# Designing a minibinder against a Rhodococcus thermonuclease family protein

The target is a thermonuclease family protein from Rhodococcus, or possibly one domain of it.

Target sequence: MDRVIDGDTVDVLLATGGEPVRVRILGIDTPETVDPDAPVQCWGPEANAWAHQQLDGTTITVTADPVADDTDRYGRLLRYVLLPDGSNYSVRAAETGMARAYIYQGQQLTEAANIAAAQATAQSNGVGLWGAPCFGEAARR

Starting binder sequence: GKFISSPPLYSLFFNFFMALKQPPLDKELIDEFIKQVKQIKLENIKDKYDRKNFIFFTKYAEKLLKEKGYKVKFNN

Backbone model:
């Protein structure tokens, strides 16, 4: 790990060296918090702090999804992040209510069902952004 | 410095944000959070992005505390 940008965007140092590479993490969308040109969304600060707690100072694995493009139009790598214990970060973010399941460009990602199931559990239990005060709404409060 | 800048800093704020979301309020945890944040000196946070986030999180924490009836200013 080099830097957490926000809950769904990180810069990583690859084992091959070179400049940090920006990764857009597949399958999730986190509440906006750090973009000065966008409003802070409900649960944004909480999701940001959580993402840092999970990722800072860790060695992660980035893996491609065969059904996704390799990069987006901004040149960011489109990857899953695997935590040191091998678990999928997108699944964990969804199951804790720190991110929403997200369908990029209408593509059904390989992990989409797992991420959606994790979100459904979080919704059912009212955790994270699905509980008070957001109750699933992105609008500022 | 003595402070480790990334995981302990963000864990402190995240745990506090969660504590405020779980009624009834744990006043002991809130008081301890306020004490710990007031002891953090901005100049002891070496990473410039961690300093920016610390400023942002302290402002957010002040807002949340005000909503719960506390009057706190963090002058770090």
């Amino acid at each position: 790990m080099d830097r957490v940008i926000d809950g769904d965007t990180v810069d990583v140092l690859l084992a091959t060296g070179g400049e940090p590479v920006r990764v857009r993490i597949l399958g999730i969308d986190t509440p906006e918090t750090v973009d000065p040109d966008a409003p802070v969304q409900c649960w944004g600060p909480e999701a940001n702090a959580w993402a840092h707690q999970q990722l800072d100072g860790t060695t992660i694995t980035v893996t491609a999804d065969p059904v996704a493009d390799d990069t987006d139009r901004y040149g960011r790598l489109l990857r899953y992040v695997l935590l040191p214990d091998g678990s999928n970060y997108s699944v964990r973010a969804a199951e804790t209510g720190m991110a929403r399941a997200y369908i990029y460009q209408g593509q059904q990602l390989t992990e989409a069902a797992n991420i959606a199931a994790a979100q459904a559990t979080a919704q059912s239990n009212g955790v994270g952004l699905w509980g008070a005060p957001c109750f699933g709404e992105a609008a500022r409060r | 410095g003595k402070f480790i800048s990334s995981p302990p800093l963000y864990s402190l704020f995240f745990n506090f944000f969660m504590a405020l979301k779980q009624p009834p309020l744990d006043k002991e945890l809130i008081d301890e959070f306020i004490k710990q944040v007031k002891q953090i000196k901005l100049e002891n946070i070496k990473d410039k992005y961690d300093r920016k986030n610390f400023i942002f999180f302290t402002k957010y924490a002040e807002k949340l505390l005000k909503e719960k009836g506390y009057k706190v200013k963090f002058n770090n």

The structures and binding effects here are model predictions, so experiments might show something different.

## 1. S11→K and E43→K

Binder S11, in helix 1, hydrogen-bonds to target Q53, while binder loop residue E43 has no lasting contact. With both replacements, predicted binding is about level with the parent, meaning the best design so far, which is kept. K11 only grazes Q53, suggesting that the hydrogen bond is dispensable.

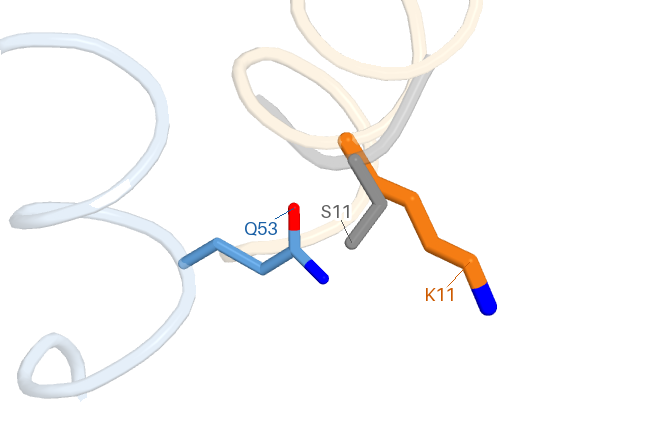
S11→K beside target Q53, with the old side chain in gray, the new one in orange and the target in blue. Dashes in these pictures mark polar contacts in a single prediction; the discussion ignores those that don't recur across predictions.

## 2. F17→I

Binder F17, in helix 1, rests against target E46. For the F17→I mutant, binding probably deteriorates, so the parent stays. I17 still meets E46, and binder K21 now leans on it too. A branched aliphatic side chain may cover this part of the target helix less well than a flat ring.

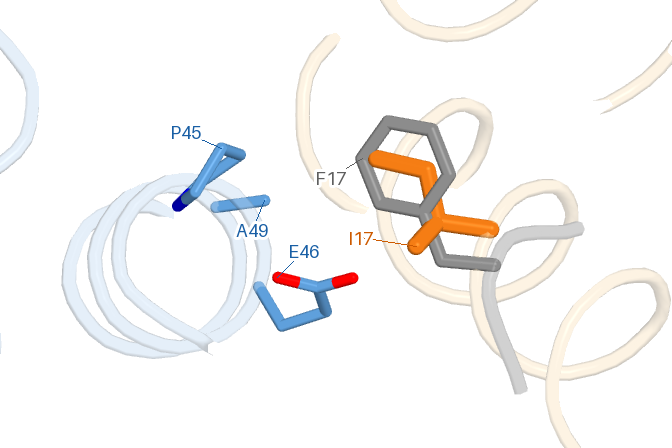
F17→I with target P45, E46 and A49.

## 3. F17→Y

The same binder ring, lying against target E46, now gains a hydroxyl. Swap in F17→Y and the mutant is predicted to bind much like the parent, which remains in place. Y17 keeps the E46 contact, consistent with the ring being the useful feature and the hydroxyl adding little.

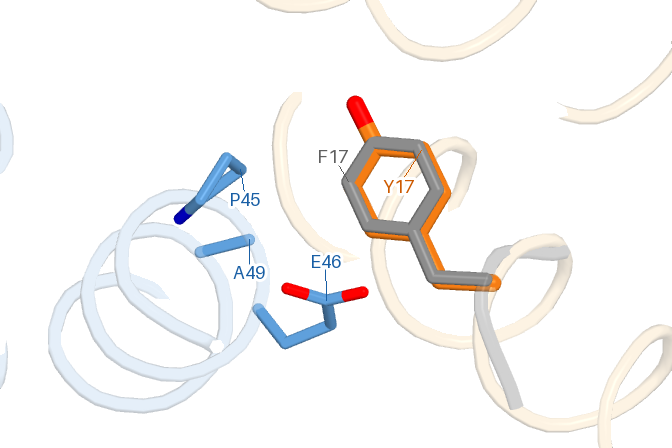
F17→Y with target P45, E46 and A49.

## 4. D47→W

Binder loop residue D47 forms a salt bridge with R3, on a target strand. D47→W is expected to lower affinity sharply and is dropped. The mutant cannot be placed reliably on the target, so its contacts are unknown. Losing the charge pair is a plausible cause, as is forcing a bulky indole into the loop.

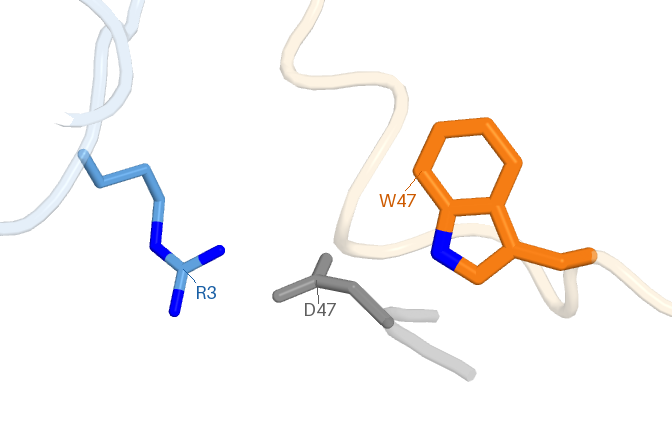
D47→W near target R3, with the mutant laid onto the parent's pose.

## 5. E28→K and Y49→E

Binder E28, in helix 2, has no regular target partner, and binder Y49, in helix 3, lies against target R3. Judged against the parent, the pair confers improved predicted binding, and both replacements are carried forward.

K28 stays out of contact, while E49 still rests on R3. An acid may suit the positively charged arginine, although no salt bridge appears between them and neither replacement is tested alone.

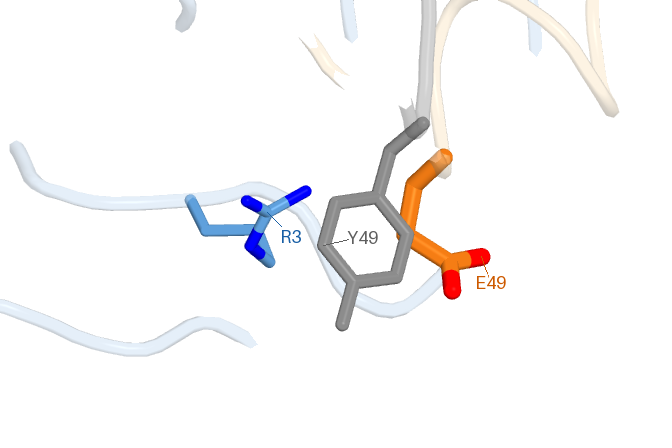
Y49→E beside target R3.

## 6. F17→K and K21→I

In the parent's helix 1, F17 now touches target E46 and A49, and K21 lies against target W43. With F17→K and K21→I on the binder, predicted binding is down, and the parent stays.

K17 reaches W43 and forms a salt bridge with E46, but I21 hardly meets W43. Binder F13 gains contact with E46, while binder P7, F14 and M18 lose touch with target D56, Q53 and E46, respectively. The new charge pair apparently fails to offset looser packing along the helix.

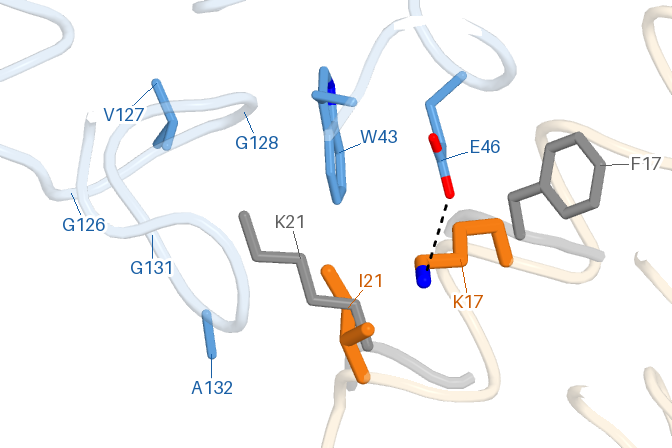
F17→K and K21→I with target W43, E46 and nearby residues including V127 and A132.

## 7. K21→H

Binder K21, resting on target W43, now changes alone. For the K21→H mutant, binding probably improves, and it becomes the parent. H21 fits against target W43, E46 and P133 and hydrogen-bonds to E46. The imidazole seems to suit this mixed site, offering a flat face to tryptophan and proline and a polar edge to the carboxylate.

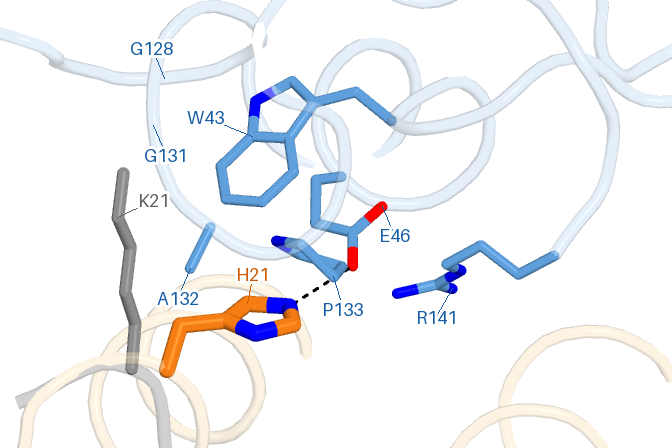
K21→H among target W43, E46, A132, P133 and R141.

## 8. K2→T and F3→V

In the binder's N-terminal loop, K2 has no stable contact and F3 just brushes target R3. Swap in K2→T and F3→V and modelled binding ends up about the same, so neither is kept. Neither new residue engages the target, and binder P7 loses contact with target D56. These peripheral contacts appear to matter little.

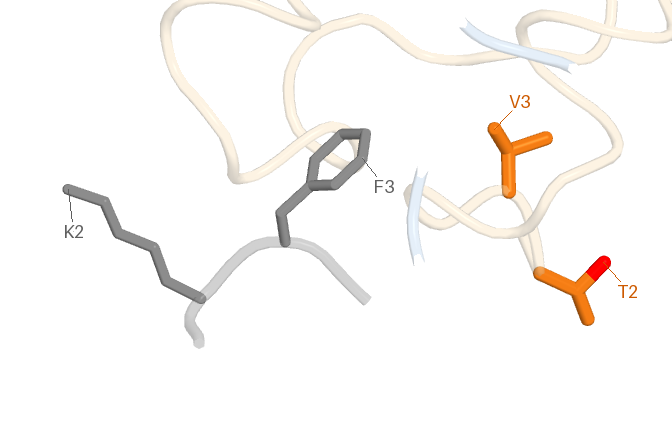
K2→T and F3→V, with the parent laid onto the new pose and no target residue close enough to draw.

## 9. H21→D

Binder H21 touches target W43 and P133 and hydrogen-bonds to target E46. H21→D is expected to lower affinity greatly, so histidine stays. D21 retains only the W43 contact. Aspartate lacks the ring, normally cannot donate a hydrogen bond and brings negative charge near E46, all of which probably contribute.

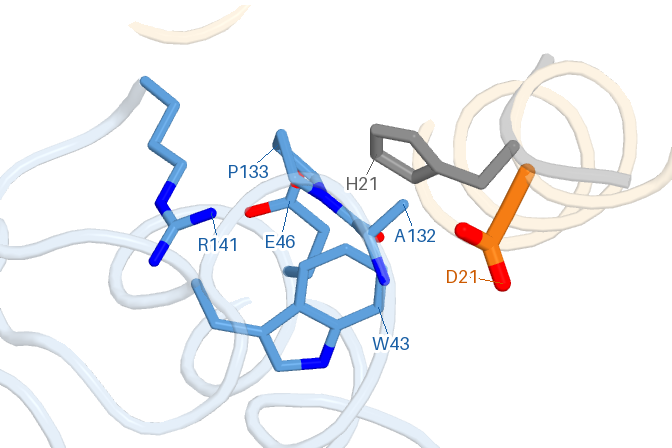
H21→D among target W43, E46, A132, P133 and R141.

## 10. K2→L

Binder K2, in the N-terminal loop, has no persistent partner on the target. Judged against the parent, K2→L confers essentially no change in predicted binding and is not adopted. L2 finds no partner either, so the added hydrophobic surface presumably has nothing to bury itself against.

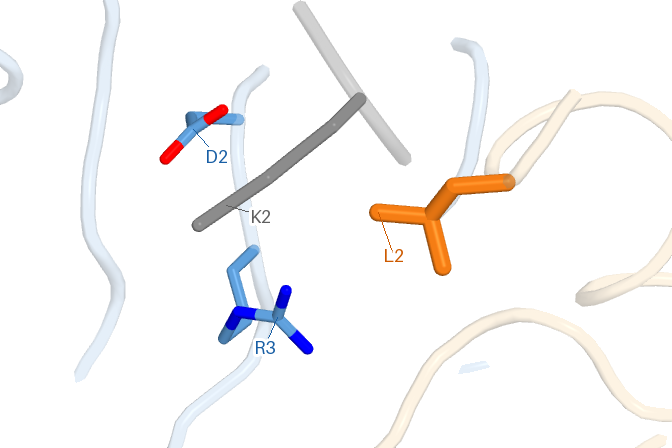
K2→L near target D2 and R3, with the parent laid onto the new pose.

## 11. S11→K

Binder S11, which sits against target Q53 in this parent, is now replaced on its own. With S11→K, predicted binding is flat, and serine is retained. K11 also lies against Q53. The position seems to have room for a long, charged side chain without profiting from it.

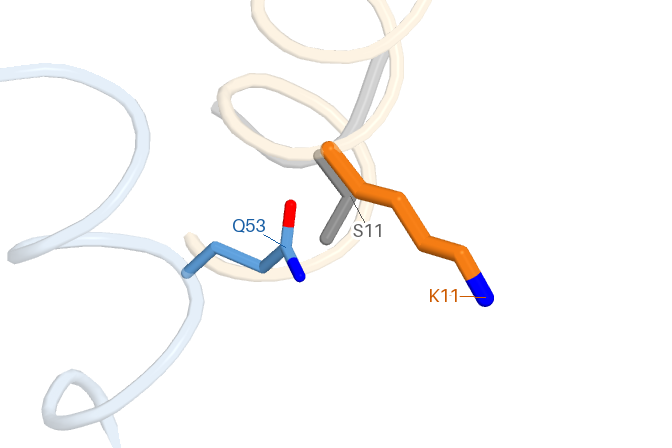
S11→K beside target Q53.

## 12. G1→I and K63→D

Neither G1, at the binder's N-terminus, nor K63, in its helix 3, holds a contact with the target. For the double mutant, binding probably deteriorates, and the parent stays. I1 and D63 are also out of contact, so the interface does not explain the result. Aspartate's low helix propensity is one possible factor.

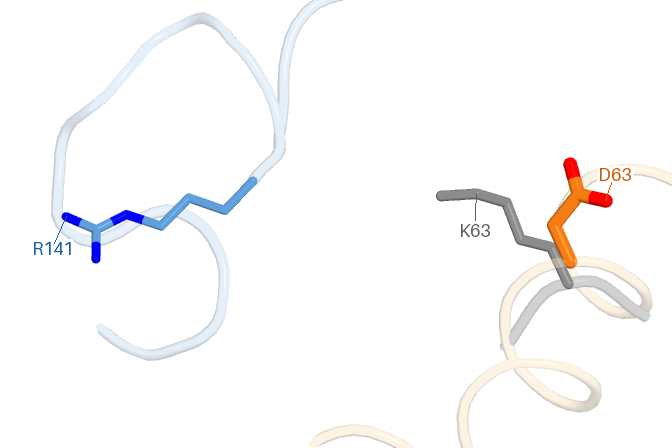
K63→D near target R141.

## 13. F33→H

Binder F33 sits in helix 2 and does not engage the target. Swap in F33→H and the mutant ends up a stronger predicted binder, becoming the new parent. H33 does not engage the target either, so contacts offer no explanation. An indirect effect on how the binder's helices sit together is conceivable.

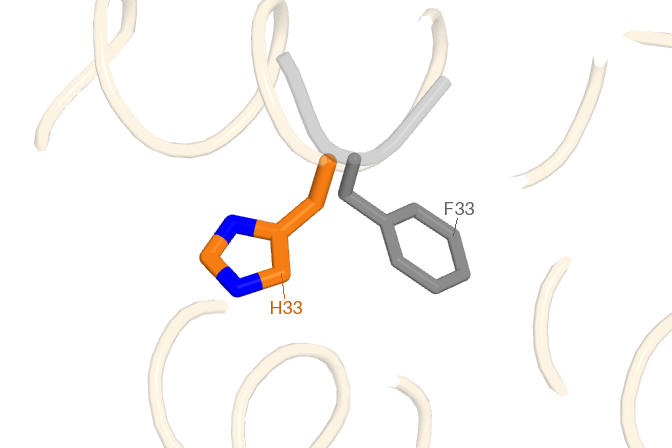
F33→H, with no target residue close enough to draw.

## 14. S11→T

Binder S11 here both touches and hydrogen-bonds to target Q53. S11→T is expected to leave affinity intact, and the parent is kept. T11 loses the hydrogen bond and only skims Q53. As with lysine, this suggests that the bond is worth little, perhaps because water can satisfy the same groups.

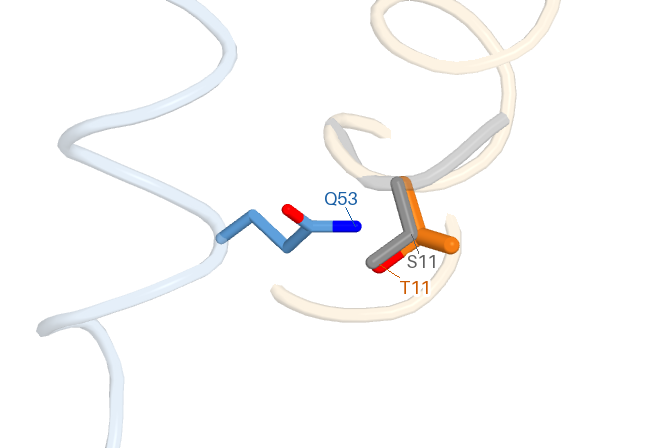
S11→T beside target Q53.

## 15. F14→W and F57→L

Binder F14, in helix 1, nestles against target A49, W50 and M98. Binder F57, in helix 3, covers target P45, N48 and A49. Judged against the parent, the two replacements confer greatly diminished predicted binding and are discarded.

W14 keeps W50 and M98 and reaches target E46 and Q53, but leaves A49. L57 merely grazes P45. Enlarging one ring and removing the other probably spoils the fit around A49, though their separate effects are unknown.

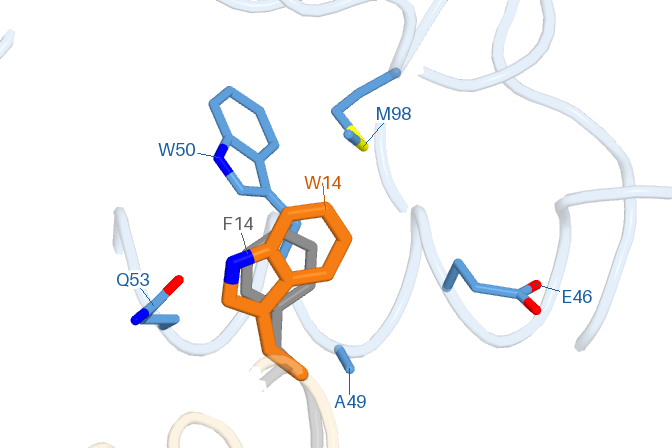
F14→W among target E46, A49, W50, Q53 and M98.

## 16. Y10→H and D47→E

Binder Y10, in helix 1, rests on target H52, and binder D47 pairs with target R3. With Y10→H and D47→E, predicted binding is down, so the parent stays.

H10 still meets H52, but E47 loses the salt bridge. Binder E49 also leaves R3, and binder F57 leaves target N48. Because glutamate preserves the charge, the bridge may depend on aspartate's shorter reach, although H10 could share responsibility for the decline.

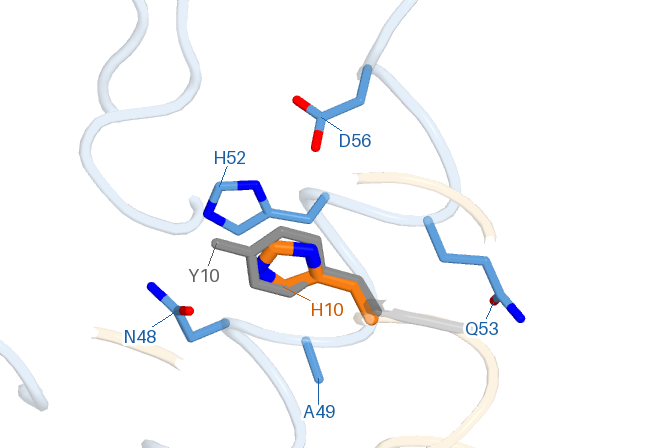
Y10→H with target N48, A49, H52, Q53 and D56.

## 17. E67→N

Binder E67, in helix 3, forms a salt bridge with target R140. For the E67→N mutant, binding probably persists unchanged, and the parent is retained. N67 has no lasting contact, but binder K63 also no longer sits close to the positive charge of R140. Losing an attraction and a repulsion together may roughly cancel out.

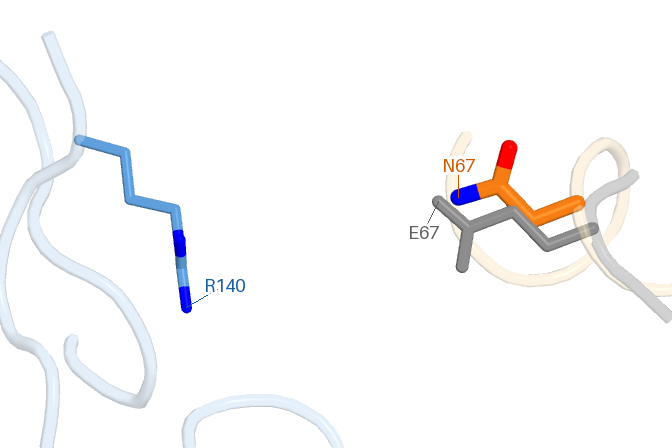
E67→N near target R140.

## 18. S11→D and Y60→Q

Binder S11 hydrogen-bonds to target Q53. Binder Y60, in helix 3, lies across target P45 and E46 and hydrogen-bonds to E46. Swap in S11→D and Y60→Q and the mutant ends up a far weaker predicted binder, so neither is kept.

D11 still bonds to Q53, whereas Q60 keeps only P45. Binder F56 picks up target T33, and the bridge from binder E67 to target R140 disappears. Since position 11 tolerates other replacements, losing tyrosine is the likelier cause, but aspartate is never tested there alone.

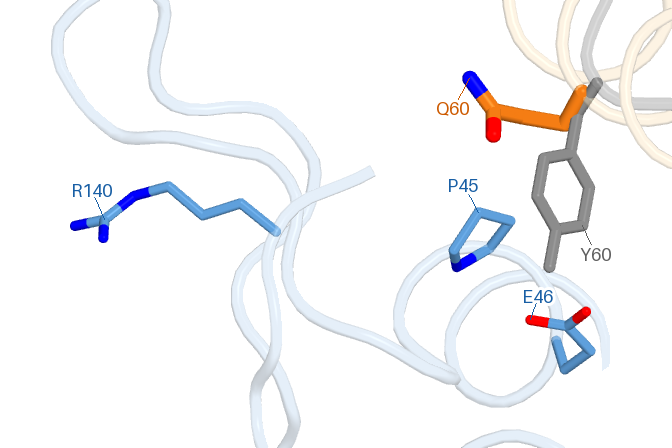
Y60→Q with target P45, E46 and R140.

## 19. P7→K and K63→R

Binder P7, in helix 1, touches target D56, while binder K63 sits near the like charge of target R140. Together, P7→K and K63→R are expected to raise affinity, and both are carried forward.

K7 lies against target Q53, R63 brushes target R141, and binder E67 loses its bridge to R140. Removing proline may steady helix 1, or the change at 63 may ease repulsion from R140, but this mutant cannot separate the two.

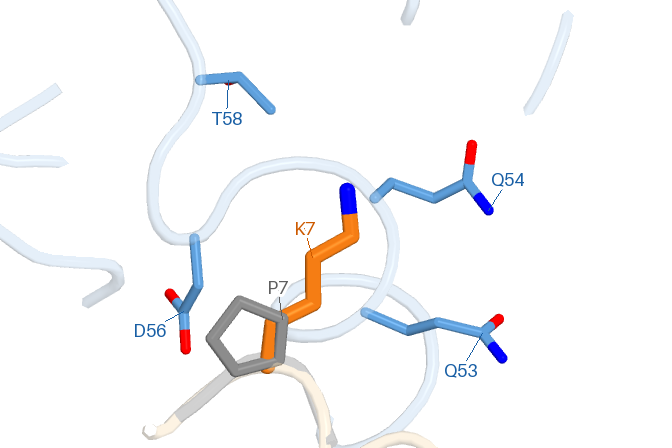
P7→K with target Q53, Q54, D56 and T58.

## The final design and what this target wants

The best design carries P7→K, K21→H, E28→K, F33→H, Y49→E and K63→R. It is predicted to bind far better than the starting design, and its interface is modelled with confidence.

Final binder sequence: GKFISSKPLYSLFFNFFMALHQPPLDKKLIDEHIKQVKQIKLENIKDKEDRKNFIFFTKYAERLLKEKGYKVKFNN

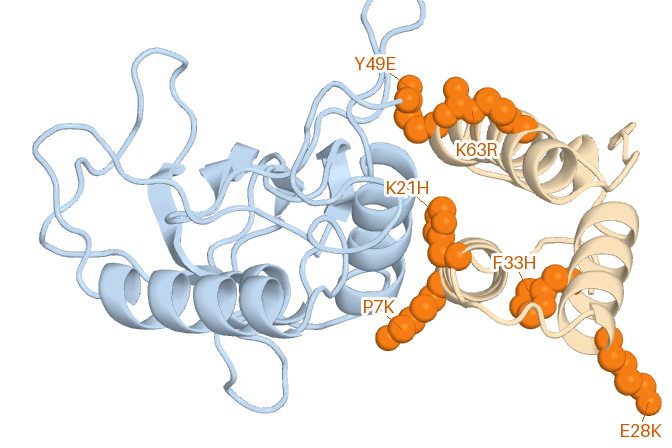
The final complex, with the target in pale blue, the binder in pale orange and side chains that differ from the start as orange spheres.

The predictions favor aromatic side chains from binder helices 1 and 3 covering the target helix around P45, E46, A49 and W50. Phenylalanines at binder positions 14 and 57 are favored, on evidence from changing them together, and position 17 takes phenylalanine or tyrosine. Rings that also hydrogen-bond to target E46 suit binder positions 21 and 60, most clearly histidine at 21 and probably tyrosine at 60. Aspartate at binder position 47 is the preferred partner for target R3. Binder M18 and F56 also line the interface but are untested.

Binder positions 2, 3, 11 and 67 tolerate replacements with little predicted effect. The predictions argue against an acid at 21, isoleucine at 17, tryptophan at 47, and resizing the side chains at 14 and 57 together.